Designing an antibody against 4-carboxymuconolactone decarboxylase

Target, 4-carboxymuconolactone decarboxylase from Actinomycetes: MRVRREVLGDAHVDRAGAATTEFTRPFQDYITEAAWGAVWTRDGLDRRTRSCVTLAVLTALGHREELAMHVRAALRNGLSPAEIGEVLLHTAVYAGVPAANTAFAIAQKVLNEL

Starting Fv, with heavy (HC) and light (LC) chains each numbered sequentially: VH: EVQLQESGPSLVKPSQTLSLTCSVTGDSVTARLRSWIRKFPGNKLEYMGYIDSDGNIYYHPSLKSRISITRDTSKNQYYLQLNSVTTEDTATYYCASGYAGVWGAGTTVTVSS VL: DIVLTQSPATLSVTPGDSVSLSCRASQSVGHLLHWYQQKSHESPRLLIKYADELLSGIPSRFSGSGSGTDFTLSINSVETEDFGMYFCQQNLEDLLTFGGGTKLEIK

Computed backbone of the complex, before any changes:
């Protein structure tokens, strides 16, 4: 849970917790243990690098809401807007322009929240 | 271009409710997250809270028991209500588009007997 | 609460001087640090977002740097219109906090 809060932010985690039902709790427990407890805690890549990989994968697979969440997380992990743009641009080479175009639109919308 | 204009009383008595209106022009009040921010005498800024495009609401923890933020899409306005005010609530109140991107002109509210 | 400490509280300079304003966060805010200018009788104006992104219409003599806990706003060759208050602000969480401000004034 600590790493999940550090990467995604307390507000996001609190909303996910408040939205948890009896039906969704086993999945939320699984995500907390498997992703945040077992993978994001590992020393093999720093959190900045893990954010870059995550942005690229979510872009390629078209997970739009998760992409928006991870653009915010990348800023928390210390990626600048310019660095986020470089990740999306690089992803266009291998995942295609339509996926990257959508990802840039989502990232721009997140950057405009301020 | 988006413009924000605060309106409401400039003087409120202690223990009363402070009510302010922000009129939005240039986009729909639901197009962006809308914030309230205040500046105390002495240049201290305090973020009060927001209502987002989906209607989700956030309040500053110290204000949570007495603050209300609402909106009216038909009037393209959103509102601040602060109950049980004291002289410590004397400040310039700003509405803002986004968390703190574009600010209104501000309205000074004095809480005094 | 994330406390933002700005220094110095007041900075007295002559037009043409170059200056740096400091903002230090009590915990890491990543790149989520923004800079505002407020002149007398005006609303705050956003100058720089995400530590180093200069907003459209802001003169290029302004720049920002930093990540994590230590951030700097730099003004290369201060002009008379630049005097006023400067605030940093973080939005790591929904509880946004502002620094106490630096007053930039004419010497």

Structures and binding changes here are computed, not measured, and reflect how a prediction model judges each variant's interface.

1. What does LC H31Q do to the starting design? Prediction: the ranking is about the same. Glutamine, like histidine, rests against target G78, L79 and S80 and makes a main-chain hydrogen bond with L75, so the ring appears dispensable. The starting sequence remains the working design.

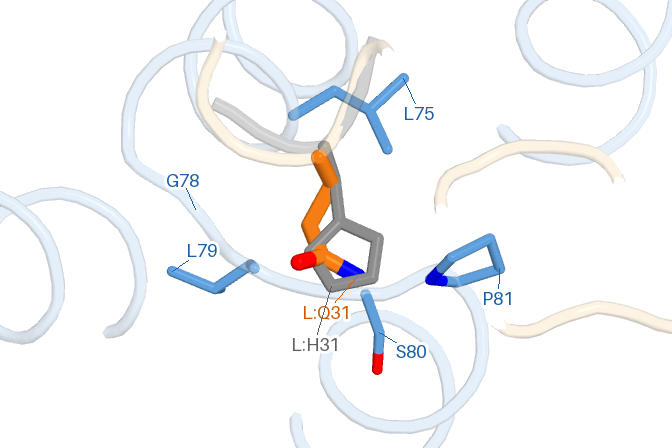
LC H31Q near target L75 and G78 to P81, with the old side chain gray, the new one orange and target residues blue. Throughout, dashed lines are the polar contacts of just the one model drawn; the description keeps to bonds found in a majority of the models.

2. How does HC A100K fare? Prediction: binding is expected to hold steady. The backbone hydrogen bond from this CDR-H3 position moves from target L114 to N112, while HC G98 picks up one with L114. The loop seems to trade contacts evenly, and alanine stays.

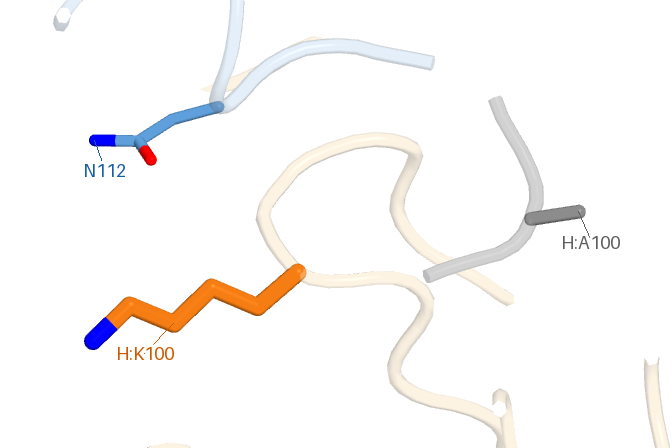
HC A100K beside target N112, with the old binder laid onto the new pose.

3. What about HC G98R? Prediction: the modelled interaction hardly changes. Arginine only grazes target E113 and L114, as glycine does. HC A100 and G101 lose backbone bonds to target L114, but new bonds from LC K49 to target L111 and L114 may compensate. The substitution is not kept.

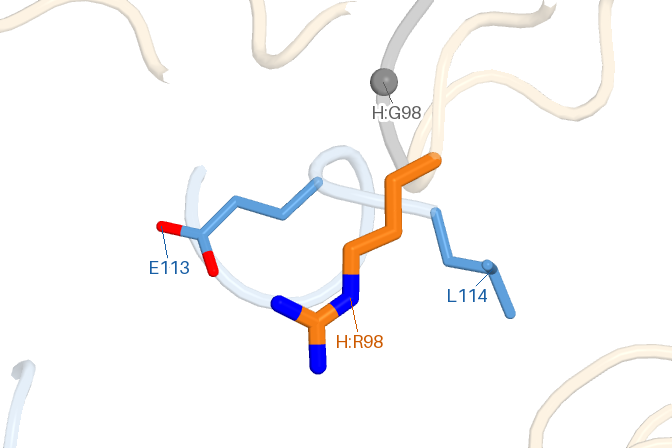
HC G98R with target E113 and L114.

4. What happens when HC Y99N joins LC H31L, Y50M and L92Q? Prediction: the variant ranks far lower and cannot be placed reliably on the target. In the working design, HC Y99 lies against target E113 and L114, and LC Y50 against target L75, P81 and L111. Losing these rings may remove useful packing, though no single substitution can be blamed.

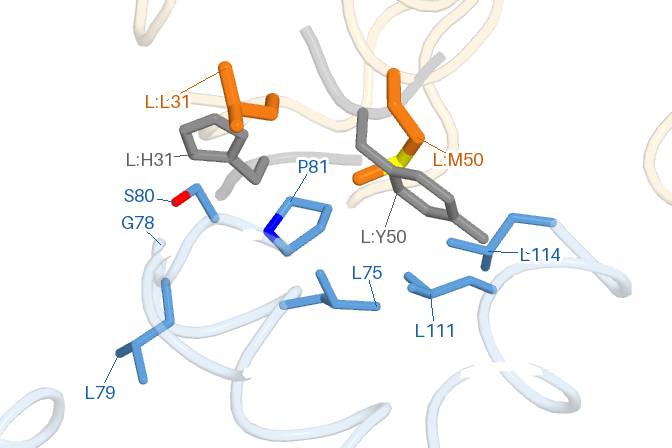
LC Y50M and H31L among target residues including L75, S80, P81 and L111.

5. What follows from HC G98H with LC E93N and D94I? Prediction: the modelled interaction gets much weaker. Salt bridges from LC E93 to target R76 and from LC D94 to target R15 disappear. The asparagine makes only glancing contact, and the isoleucine sits against target A11. HC H98 finds no stable partner, and CDR-H3 loses backbone bonds to target L114, so either loop could be responsible.

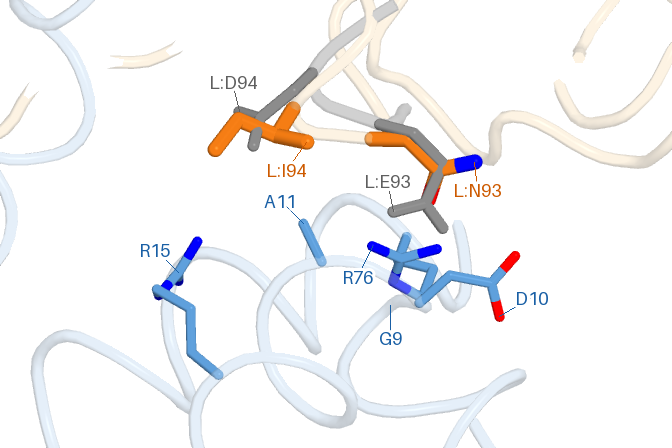
LC E93N and D94I near target D10, A11, R15 and R76.

6. How do HC R32Y and Y50G combine with LC V29S and L92I? Prediction: they are expected to reduce affinity. HC Y32 engages target N112 and E113, and LC I92 preserves the contacts with target R76. However, HC G50 and LC S29 give up faint contacts with target R15 and L75, respectively. HC Y99 and A100 also release target L114, which may outweigh the gains.

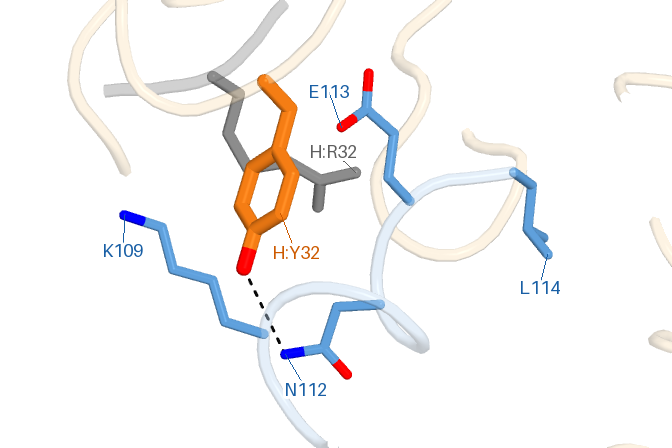
HC R32Y with target K109, N112, E113 and L114.

7. Does LC L32K make a difference? Prediction: it ranks level with the working design. This CDR-L1 leucine touches target L75 and R76, whereas lysine keeps only L75, plausibly through its hydrocarbon stem. Gains elsewhere, including LC Y50 against target L114, may balance the losses. Leucine stays.

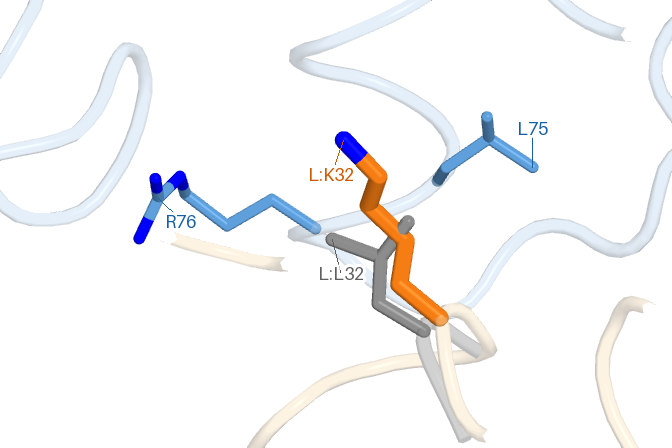
LC L32K beside target L75 and R76.

8. What is the effect of LC Y50N, N91K, E93I and D94Y? Prediction: the modelled interaction gets far weaker. The set removes the ring lying on target L75, P81 and L111, along with the acids that pair with target R76 and R15. These are plausible costs, but there is no trustworthy pose from which to read new contacts.

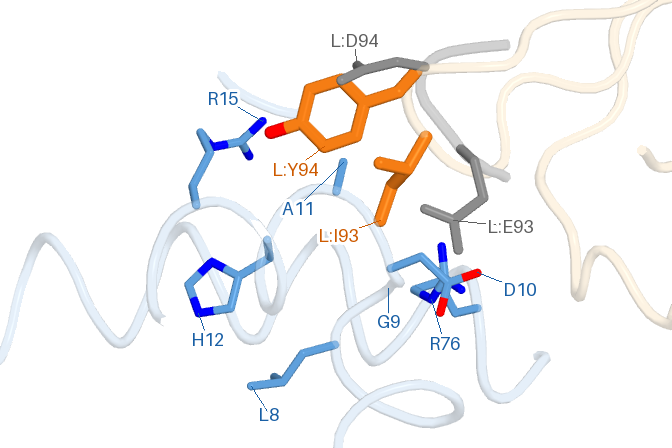
LC E93I and D94Y laid onto the earlier design's pose, near target D10, A11, R15 and R76.

9. Where does HC G101P with LC K49M, L92I and D94K land? Prediction: far lower in the ranking. Proline has no backbone NH to donate, which may explain the lost bond between HC position 101 and target L114. LC M49, in the framework, also loses touch with that leucine. LC I92 still holds target R76, but the charge reversal at LC 94 removes the salt bridge to target R15.

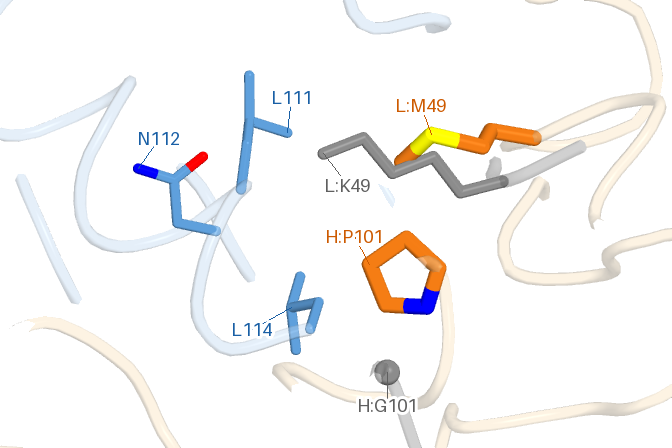
LC K49M and HC G101P with target L111, N112 and L114.

10. What does LC G30A do? Prediction: it is expected to enhance affinity. Alanine, like glycine, merely brushes target L75, R76 and G78, so its own contacts do not explain the gain. The methyl group may shift CDR-L1 and the overall fit. LC H31 now bonds to target G78 instead of L75, and HC Y50 and N56 engage target R15, while LC E93 and D94 no longer form salt bridges. This variant becomes the working design.

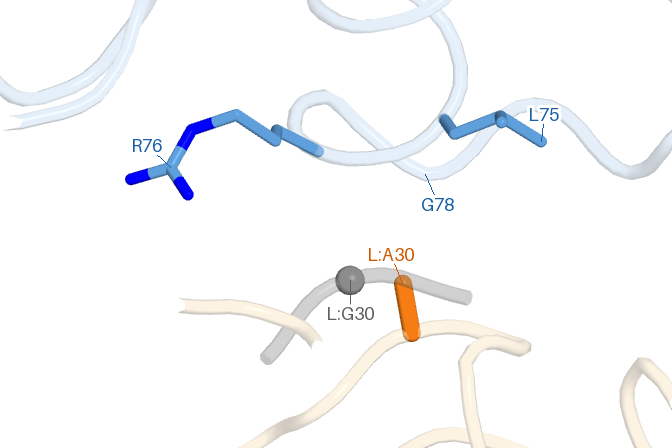
LC G30A near target L75, R76 and G78.

11. How do HC Y50R and A100H fare with LC E93P and D94R? Prediction: expected affinity falls sharply, and no dependable pose emerges. In the working design, HC Y50 hydrogen-bonds to target R15 and LC D94 touches nearby target A11. Arginines at these positions may repel R15, and proline may distort CDR-L3.

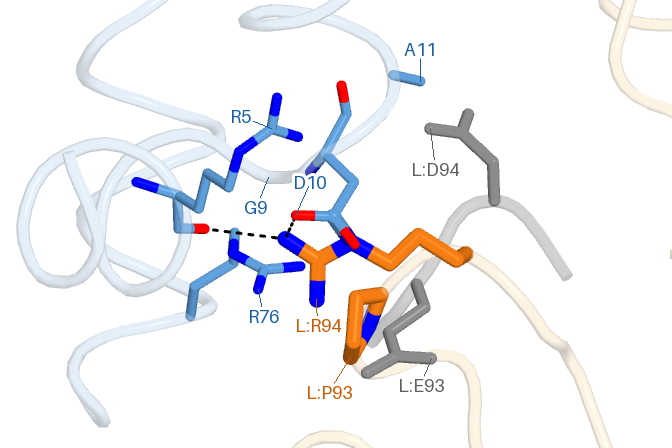
LC D94R and E93P with target R5, G9, D10, A11 and R76.

12. What comes of HC S97K and A100M with LC L92R and D94G? Prediction: the variant ranks lower. LC R92 adds a bond to the backbone of target R76 but brings like charges together, and LC G94 leaves target A11. Both HC positions lose their slight contact with target L114, and HC G101 loses its bond there. Any of these costs could matter.

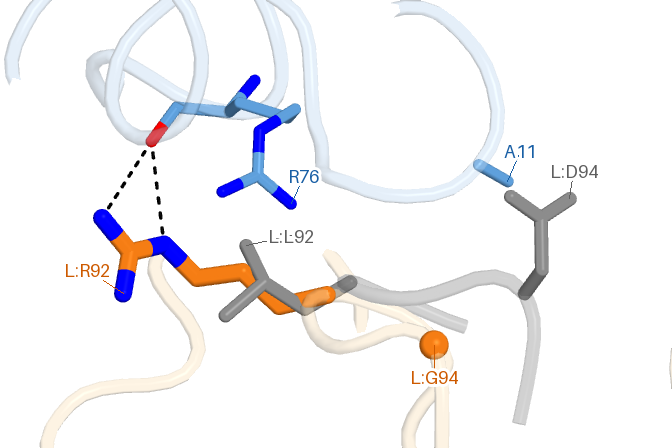
LC L92R and D94G near target A11 and R76.

13. What does LC L92Q do alone? Prediction: modelled binding is essentially unchanged. Glutamine keeps the main-chain bond to target R76 and adds packing and a bond to that residue's backbone. Extra contacts evidently need not raise the ranking, and the substitution is left out.

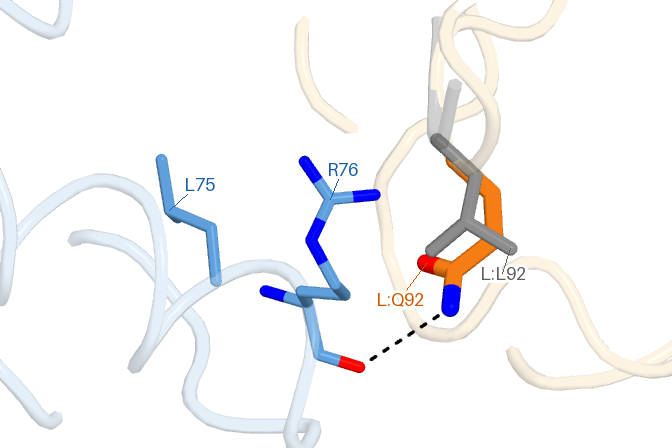
LC L92Q beside target L75 and R76.

14. What if HC R32S and D54K accompany LC L92F? Prediction: the modelled interaction gets stronger. LC F92 retains the backbone bond to target R76 and adds packing, as suits an aromatic ring beside arginine. Neither HC position has a lasting target contact before or after. Elsewhere, LC Y50 and HC A100 engage target L114, and LC N91 bonds to target R72. The credit cannot be divided, and all three substitutions enter the working design.

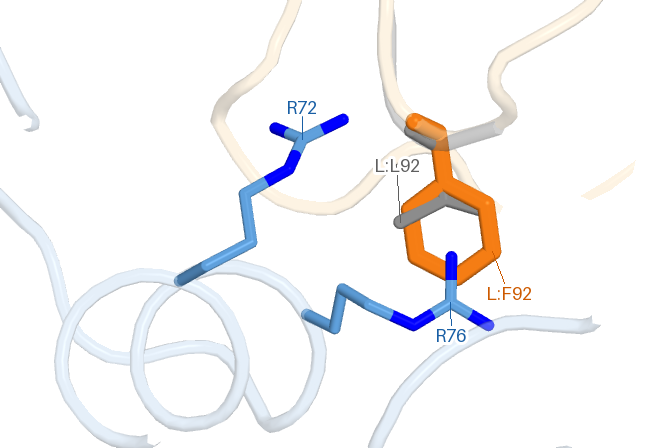
LC L92F with target R72 and R76.

15. How does HC Y99K perform with LC K49F and D94Y? Prediction: it ranks much lower. LC F49 still meets target L114, and LC Y94 still meets target A11. HC K99, however, only skims target E113 and L114, without tyrosine's packing or backbone bond. Hydrogen bonds to target R15 and R72 also vanish, suggesting a wider loosening.

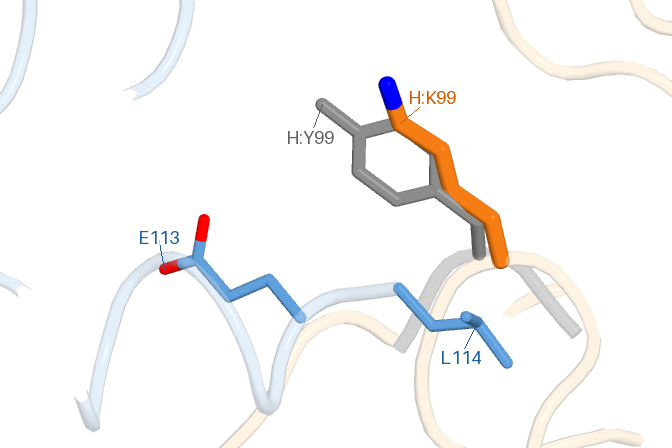
HC Y99K beside target E113 and L114.

16. What results from HC Y99R, A100G and G101M with LC N91T? Prediction: together they are predicted to strengthen binding. The three HC positions give up backbone bonds to target L114, but HC R99, HC M101 and LC T91 all pack against it. The threonine also bonds to that leucine's backbone, the methionine reaches target N112, and HC R99 and L33 bond to target E113. A snugger fit around the target's chain end may outweigh having HC R99 near the positive target R72. All four are carried forward.

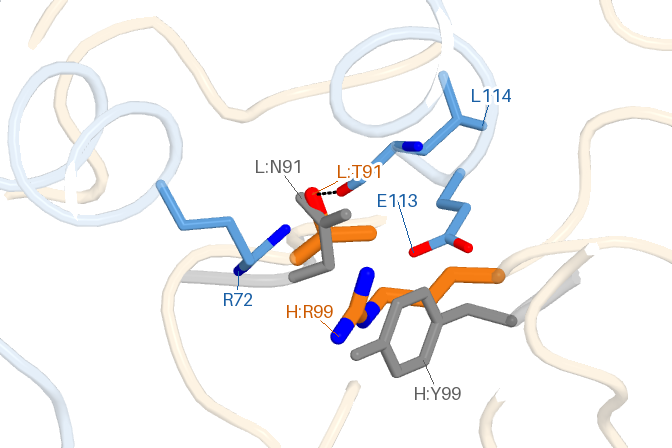
HC Y99R and LC N91T with target R72, E113 and L114.

17. Does LC F92Y shift the result? Prediction: the ranking barely moves. Tyrosine makes the same backbone bond and packing with target R76, so its hydroxyl seems to add little. Phenylalanine stays.

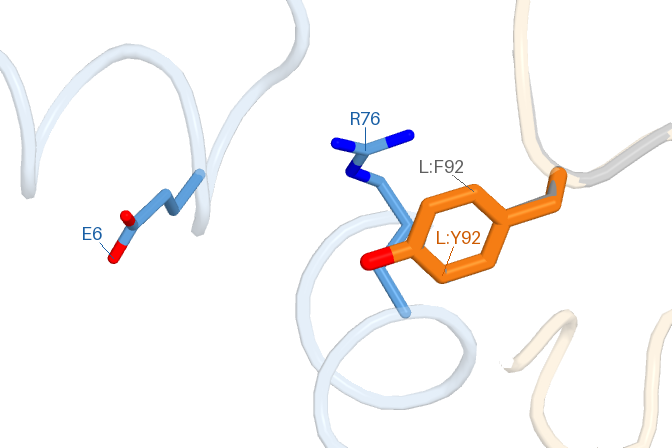
LC F92Y near target E6 and R76.

The best design overall is variant 16, which ranks far above the start and has a confidently predicted interface. It carries HC R32S, D54K, Y99R, A100G and G101M, with LC G30A, N91T and L92F.

Final sequences: VH: EVQLQESGPSLVKPSQTLSLTCSVTGDSVTASLRSWIRKFPGNKLEYMGYIDSKGNIYYHPSLKSRISITRDTSKNQYYLQLNSVTTEDTATYYCASGRGMVWGAGTTVTVSS VL: DIVLTQSPATLSVTPGDSVSLSCRASQSVAHLLHWYQQKSHESPRLLIKYADELLSGIPSRFSGSGSGTDFTLSINSVETEDFGMYFCQQTFEDLLTFGGGTKLEIK

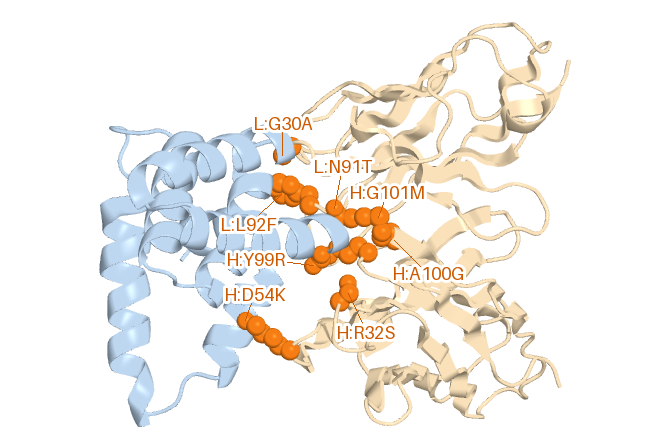
The final complex, with the target pale blue, the binder pale orange and side chains that differ from the start as orange spheres.

What does this target want from a binder? The predictions favor enclosing its terminal L114 with side chains that offer nonpolar surface: HC R99 and M101, and LC H34, K49, Y50 and T91. The ring of LC Y50 also covers target L75, P81 and L111. Beside target R76, they favor a backbone bond and packing from LC 92, where phenylalanine and tyrosine serve about equally. Alanine at LC 30 is the only gain traced to a single substitution, while LC 31 and 32 tolerate glutamine and lysine, respectively, in the starting design.

The favored design also meets target charges with polar partners: HC Y50 and N56 at target R15, and HC K54, which in the final model forms a salt bridge with target E65. The predictions disfavor combinations that remove HC Y50, LC Y50 or the acids at LC 93 and 94, or that loosen the hold on target L114 without replacing it. Those warnings come from grouped substitutions, so each position's share remains uncertain.